# A nanobody against a bacterial anti-sigma factor antagonist

The nanobody covered two helices and an adjoining loop on a bacterial anti-sigma factor antagonist, a surface that mixed leucines with polar and charged side chains. All structures and effects described here were computed, not measured.

Target sequence: MDIRSAGDVKIPVIIPRVDAHTAKEVEAKLNDLVNGGSKRIVCDFSQNDYISSAGLRVFLQMLKIMQKSGGKIVLCSLKPQVKEVFDMAGFSQLFRIFDTEEDAVKEL

Starting nanobody: QVQLVESGGGLVQAGGSLRLSCTASGYIFSELSLAWYRQAPGKERELVAAISSDGMTNYADSVKGRFTISRDNTKNTVSLQMDSLKPEDTAVYYCNALRLSGDRSRVEHFWGQGTQVTVSS

Numbering runs sequentially along each chain, not by an antibody scheme, and residues belong to the binder unless marked as the target's. Initially, Ser33, Tyr37 and Asn96 hydrogen-bonded to target Gln93, CDR2 lay along target residues 92–96, and CDR3 reached target Leu60 and Lys64. Each variant was built from and compared with the best design so far, called the reference.

## CDR2 and CDR3 across the site

The Met56→Ile, Leu98→Ala and Asp103→Pro form was predicted to grip the target far less tightly. Met56 had rested on target Phe95 and Arg96, Leu98 had covered target Gly90, Gln93 and Leu94, and Asp103 had formed a salt bridge and a backbone hydrogen bond with target Lys64. No reliable pose emerged, and the blame could not be apportioned.

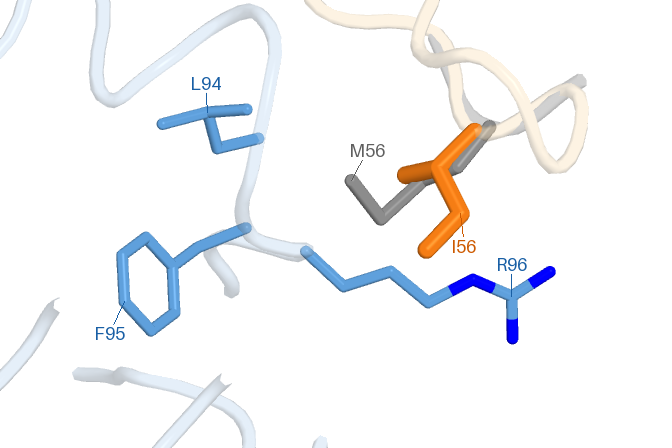
Met56→Ile overlaid on the earlier pose, with the old side chain gray, the new one orange, and target Leu94, Phe95 and Arg96 blue. Dashes in these pictures mark polar contacts in a single prediction; some don't hold up in repeat predictions, and the text doesn't count them.

With Ala50→Asn and Ser52→Asn applied, binding was expected to weaken sharply. Ala50 had sat against target Ser92 and Gln93, while Ser52 only grazed the latter. The variant could not be placed confidently; perhaps the larger amides crowded the target loop.

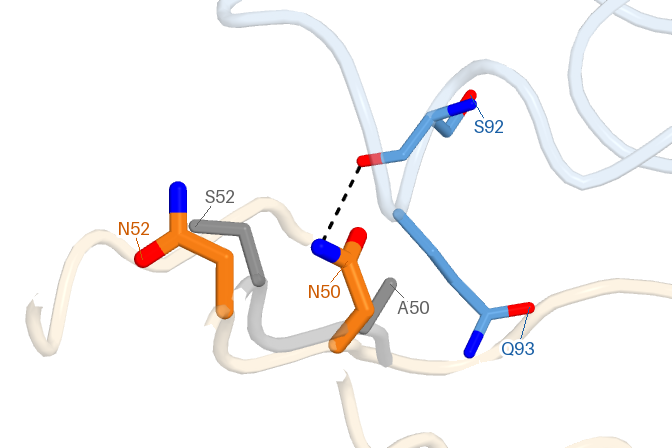
Ala50→Asn and Ser52→Asn beside target Ser92 and Gln93.

For Met56→Phe with Arg104→Asp, the computed call was better. Position 56 moved from target Phe95 and Arg96 to target Arg96 and Phe98, and Asp54 gained a salt bridge to that arginine. An aromatic ring plausibly suited such flat neighbours. Position 104 only brushed the target before and after, though removing positive charge near target Lys64 may also have helped. Both substitutions entered the reference.

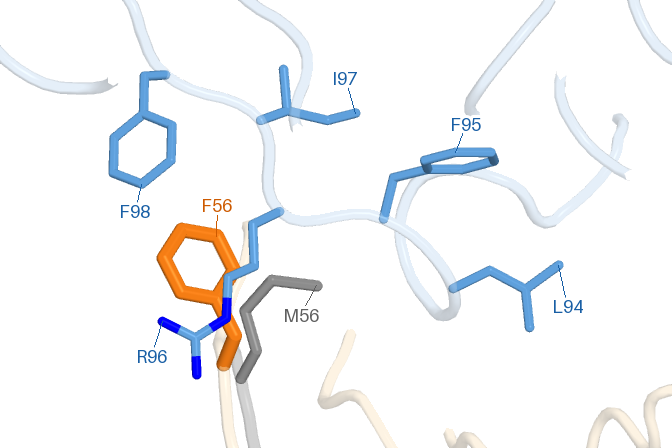
Met56→Phe among target Phe95, Arg96 and Phe98.

The model suggested that Ser33→Asp, Ala50→Val and Gly102→Asp greatly diminished binding, and it gave no trustworthy pose. Ser33 had hydrogen-bonded to target Gln93 with Ala50 alongside, whereas Gly102 had hardly met target Lys64. I suspected that charge or bulk near the glutamine was responsible.

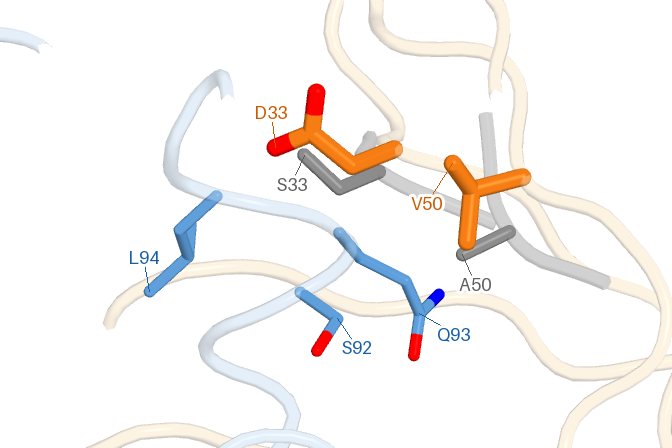
Ser33→Asp and Ala50→Val near target Ser92, Gln93 and Leu94.

The binder carrying Phe56→Ile and Leu98→Ala fell far below the reference in predicted binding. It gave up the ring against target Arg96 and Phe98 and most of the side chain against target Gly90, Gln93 and Leu94. Either loss could explain why it found no convincing orientation.

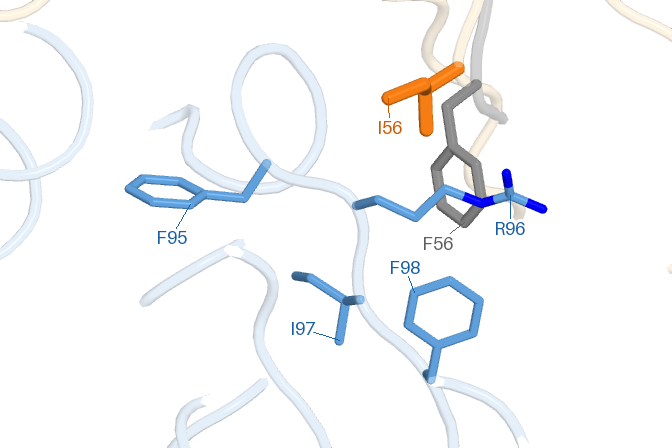
Phe56→Ile near target Phe95, Arg96 and Phe98.

My read on Asp54→Lys was a large predicted loss in affinity, with no dependable pose. Asp54 had paired with target Arg96, so lysine presumably turned attraction into repulsion. As a lone substitution, it showed that this position mattered to the prediction.

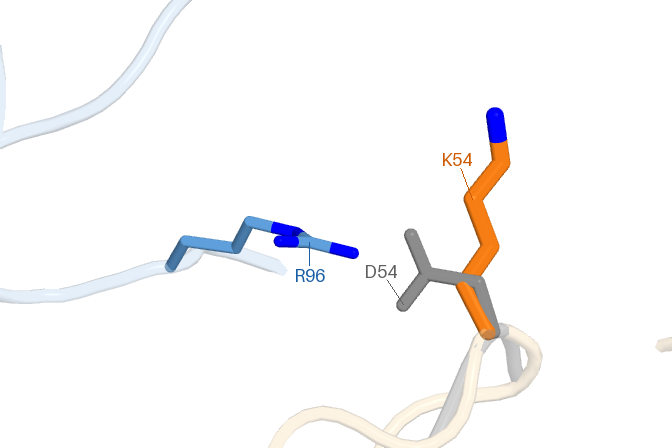
Asp54→Lys overlaid on the earlier pose beside target Arg96.

## The central glutamine and its surroundings

The Leu34→Asn and Val107→Ala form was modelled to grip about as tightly as the reference and was not kept. Position 34 remained marginal to target Gln93. Position 107 lost its packing on target Leu60 and merely skimmed target Ala89, while Tyr37 gained contact with target Met88, possibly compensating.

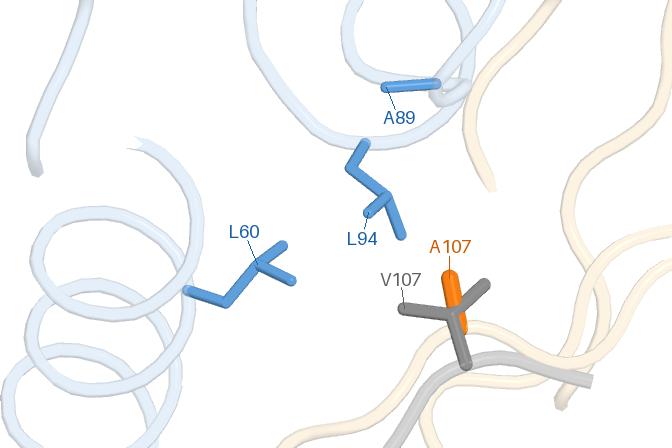
Val107→Ala with target Leu60, Ala89 and Leu94.

When Phe56→Met, Asn58→Gly and Asp103→Ser were applied, predicted binding weakened greatly and the pose became uncertain. Asn58 had hydrogen-bonded to the backbone of target Ser92 and Phe95, and glycine had no side chain to offer. The ring against target Arg96 and Phe98 went too. Asp103 seemed a less likely culprit, since by then it scarcely reached target Lys64.

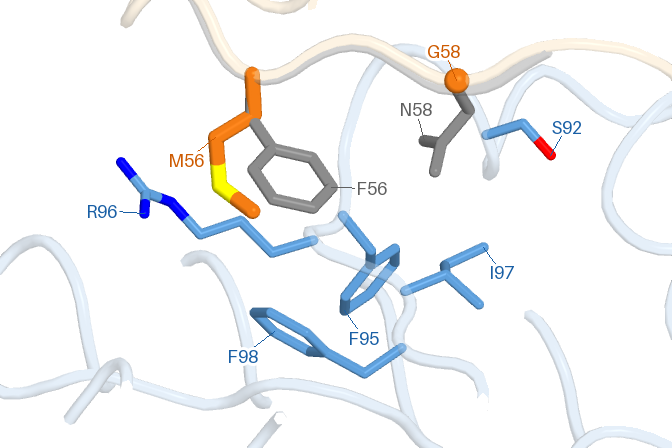
Phe56→Met and Asn58→Gly overlaid on the earlier pose near target Ser92, Phe95, Arg96 and Phe98.

The computed verdict on Ser33→Leu was far worse. Serine had fitted against target Gln93, hydrogen-bonding through both its backbone and its hydroxyl. Leucine removed the hydroxyl and added bulk, which probably explained the lack of a credible complex.

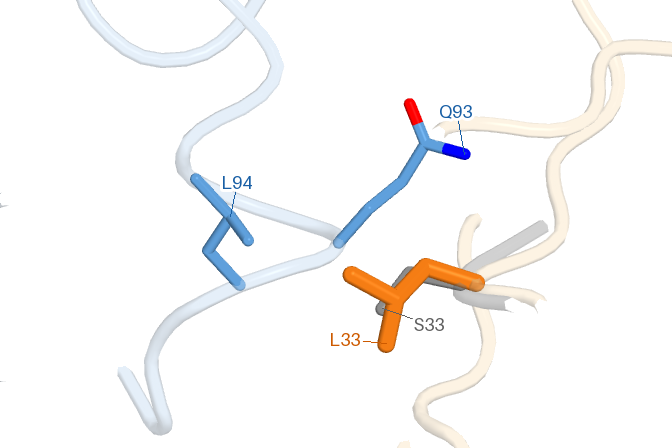
Ser33→Leu beside target Gln93 and Leu94.

From what the model said, Asn96→Leu likely cut binding severely. The amide's hydrogen bond to target Gln93 disappeared, as did the one from Tyr37. Leu96 packed against the glutamine, and the backbones of Leu96 and Leu34 bonded to it, but these contacts apparently could not replace the polar side-chain network.

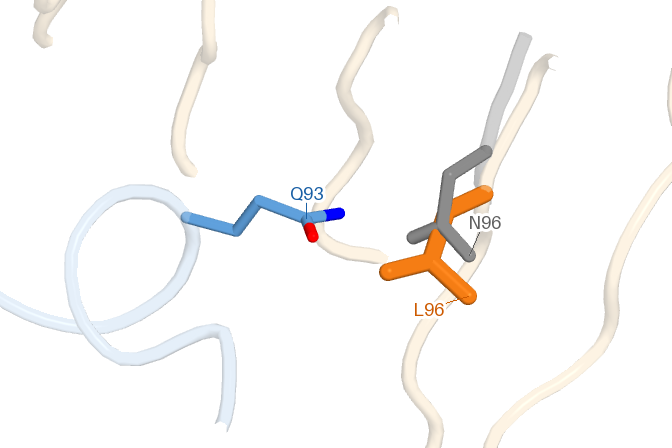
Asn96→Leu beside target Gln93.

## Along the target loop

The nanobody with Asp54→Thr and Phe56→Met underperformed the reference in modelled binding and adopted a different pose. Thr54 had no lasting contact in place of the salt bridge, and position 56 left target Arg96 and Phe98 for target Gly90, Gln93 and Leu94. The aspartate and ring together may have held CDR2 in register.

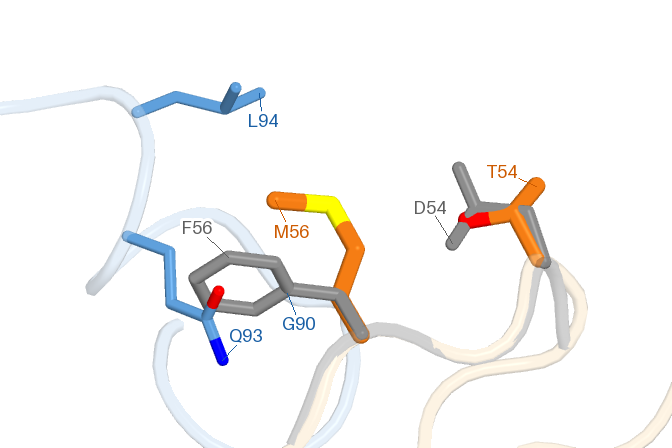
Asp54→Thr and Phe56→Met near target Gly90, Gln93 and Leu94, with the old binder overlaid on the new pose.

I read Phe56→Asn with His109→Ile as a steep drop in predicted affinity. A small amide replaced the ring on target Arg96 and Phe98, and isoleucine could not reproduce the histidine's hydrogen bond to the backbone of target Ala89. No reliable structure emerged to separate the two effects.

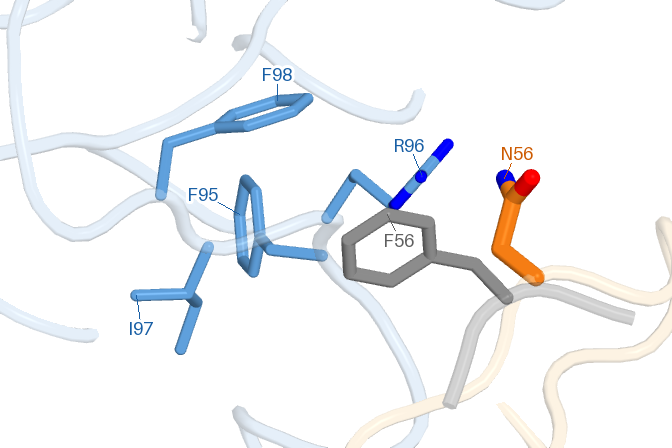
Phe56→Asn near target Phe95, Arg96 and Phe98.

The Ser33→Ala, Asn58→Val and Asn96→Leu form was predicted to hold on far more weakly, without a settled pose. All three original side chains had made hydrogen bonds, Ser33 and Asn96 to target Gln93 and Asn58 to the target loop's backbone. Their replacements were nonpolar, and Asn96→Leu had already been very costly alone.

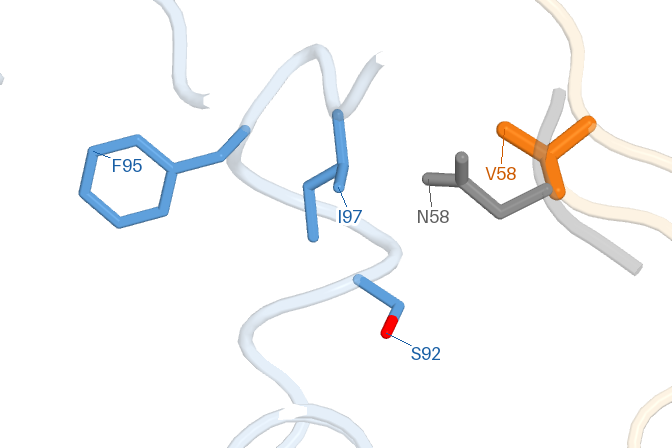
Asn58→Val beside target Ser92, Phe95 and Ile97.

With Ser52→Thr applied, binding was expected to strengthen. Serine had only skirted target Gln93 and Leu94, whereas threonine nestled against both. The extra methyl group probably filled a small gap while preserving the hydroxyl. This variant became the reference.

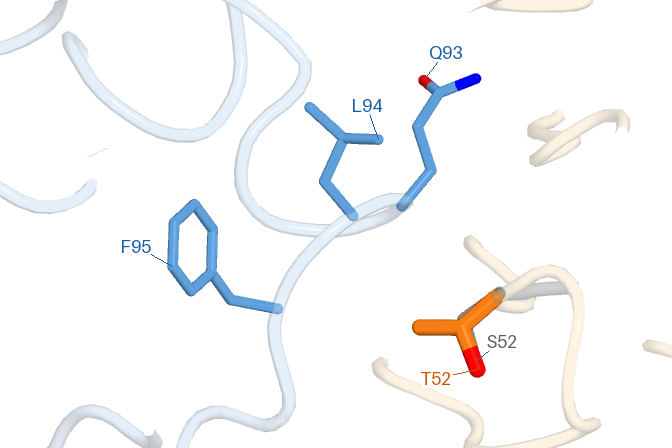
Ser52→Thr with target Gln93, Leu94 and Phe95.

## CDR3 and the target helices

For His109→Gln, the computed call was no real difference, so the reference stood. Both side chains made only glancing contact around target Met88 and Ala89. Thr52 lost its packing against target Gln93 at no evident cost.

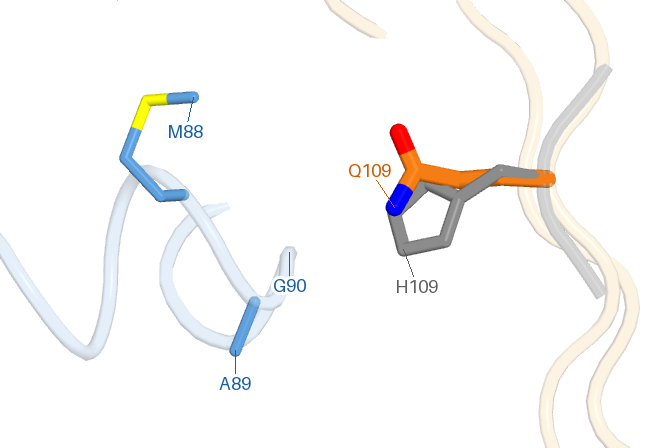
His109→Gln near target Met88, Ala89 and Gly90.

According to the model, Leu98→Thr, Ser105→Pro and His109→Gln together likely enhanced binding. Thr98 let go of target Gly90 but stayed against target Gln93 and Leu94, adding a hydrogen bond to the glutamine. Where Ser105 had just grazed target Arg57, Pro105 lay on target Leu60, Gln61 and Lys64, perhaps also stiffening CDR3. Gln109 bonded to the backbone of target Met88, and Val107 gained target Phe91 and Leu94.

These gains apparently outweighed losing Ser33's backbone hydrogen bond and some packing by Ala50 and Thr52. His109→Gln had been neutral alone, so the benefit seemed to need at least one of its partners. All three were carried forward.

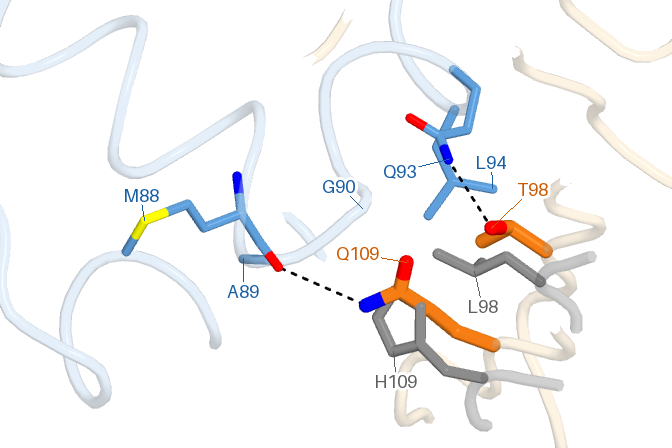
Leu98→Thr and His109→Gln among target Met88, Ala89, Gly90, Gln93 and Leu94.

The binder carrying Phe56→Met and Leu100→Tyr trailed the reference badly in predicted binding. Tyr100 kept the leucine's contacts with target Leu60, Leu63 and Lys64, reached target Leu94 and hydrogen-bonded to target Gln67. However, position 56 lost target Phe98, Asp54 lost its salt bridge, Pro105 and Val107 shed some packing, and Asp61 approached the like-charged target Asp99. Those costs seemingly exceeded the gains, which included a Thr57 backbone bond to target Arg96.

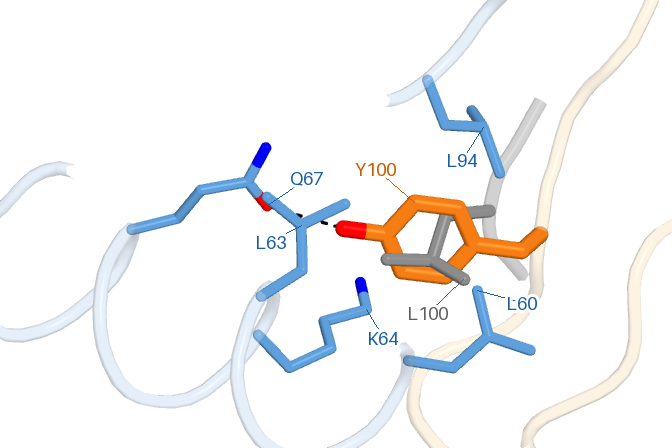
Leu100→Tyr among target Leu60, Leu63, Lys64, Gln67 and Leu94.

My read on Leu34→Gly, Leu100→Phe and Ser101→Lys was a heavy loss in computed affinity, with no believable pose. Only Leu100 had been firmly engaged, against target Leu60, Leu63 and Lys64. A ring may have fitted poorly there, or glycine may have loosened CDR1, but the contacts did not settle it.

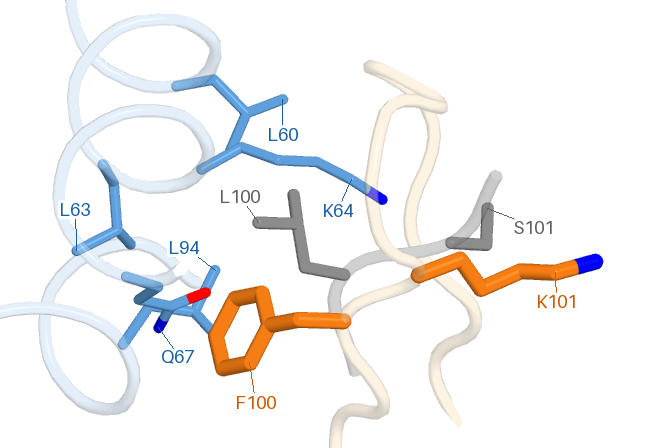
Leu100→Phe and Ser101→Lys overlaid on the earlier pose near target Leu60, Leu63, Lys64, Gln67 and Leu94.

## The interface as a whole

The best design combined Ser52→Thr, Met56→Phe, Leu98→Thr, Arg104→Asp, Ser105→Pro and His109→Gln, and was predicted to bind far better than the starting nanobody.

Final sequence: QVQLVESGGGLVQAGGSLRLSCTASGYIFSELSLAWYRQAPGKERELVAAITSDGFTNYADSVKGRFTISRDNTKNTVSLQMDSLKPEDTAVYYCNATRLSGDDPRVEQFWGQGTQVTVSS

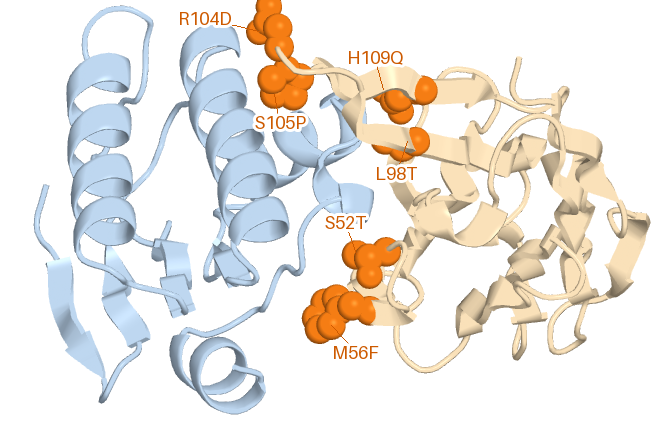
The final complex, with the target pale blue, the binder pale orange and the substituted side chains as orange spheres.

The predictions favored a close-fitting pocket around target Gln93, with hydrogen bonds from Ser33, Tyr37, Asn96 and Thr98, a small Ala50, and threonine at nearby position 52. Along the target loop, they favored Asn58 against the backbone, an acid at 54 facing target Arg96, and an aromatic ring at 56 against target Arg96 and Phe98.

On the helices, the preferred design laid nonpolar Leu100, Pro105 and Val107 around target Leu60, while Gln109 bonded to the backbone of target Met88. Further salt bridges joined Asp104 to target Arg57 and the binder's own Lys64 to target Asp99.

The clearest things to avoid, each tested alone, were leucine at 33 or 96 and lysine at 54. The predictions also disfavored enlarging Ala50, replacing Phe56 or Asn58, trimming 98 to alanine and placing a ring at 100, although that evidence came only from combined substitutions.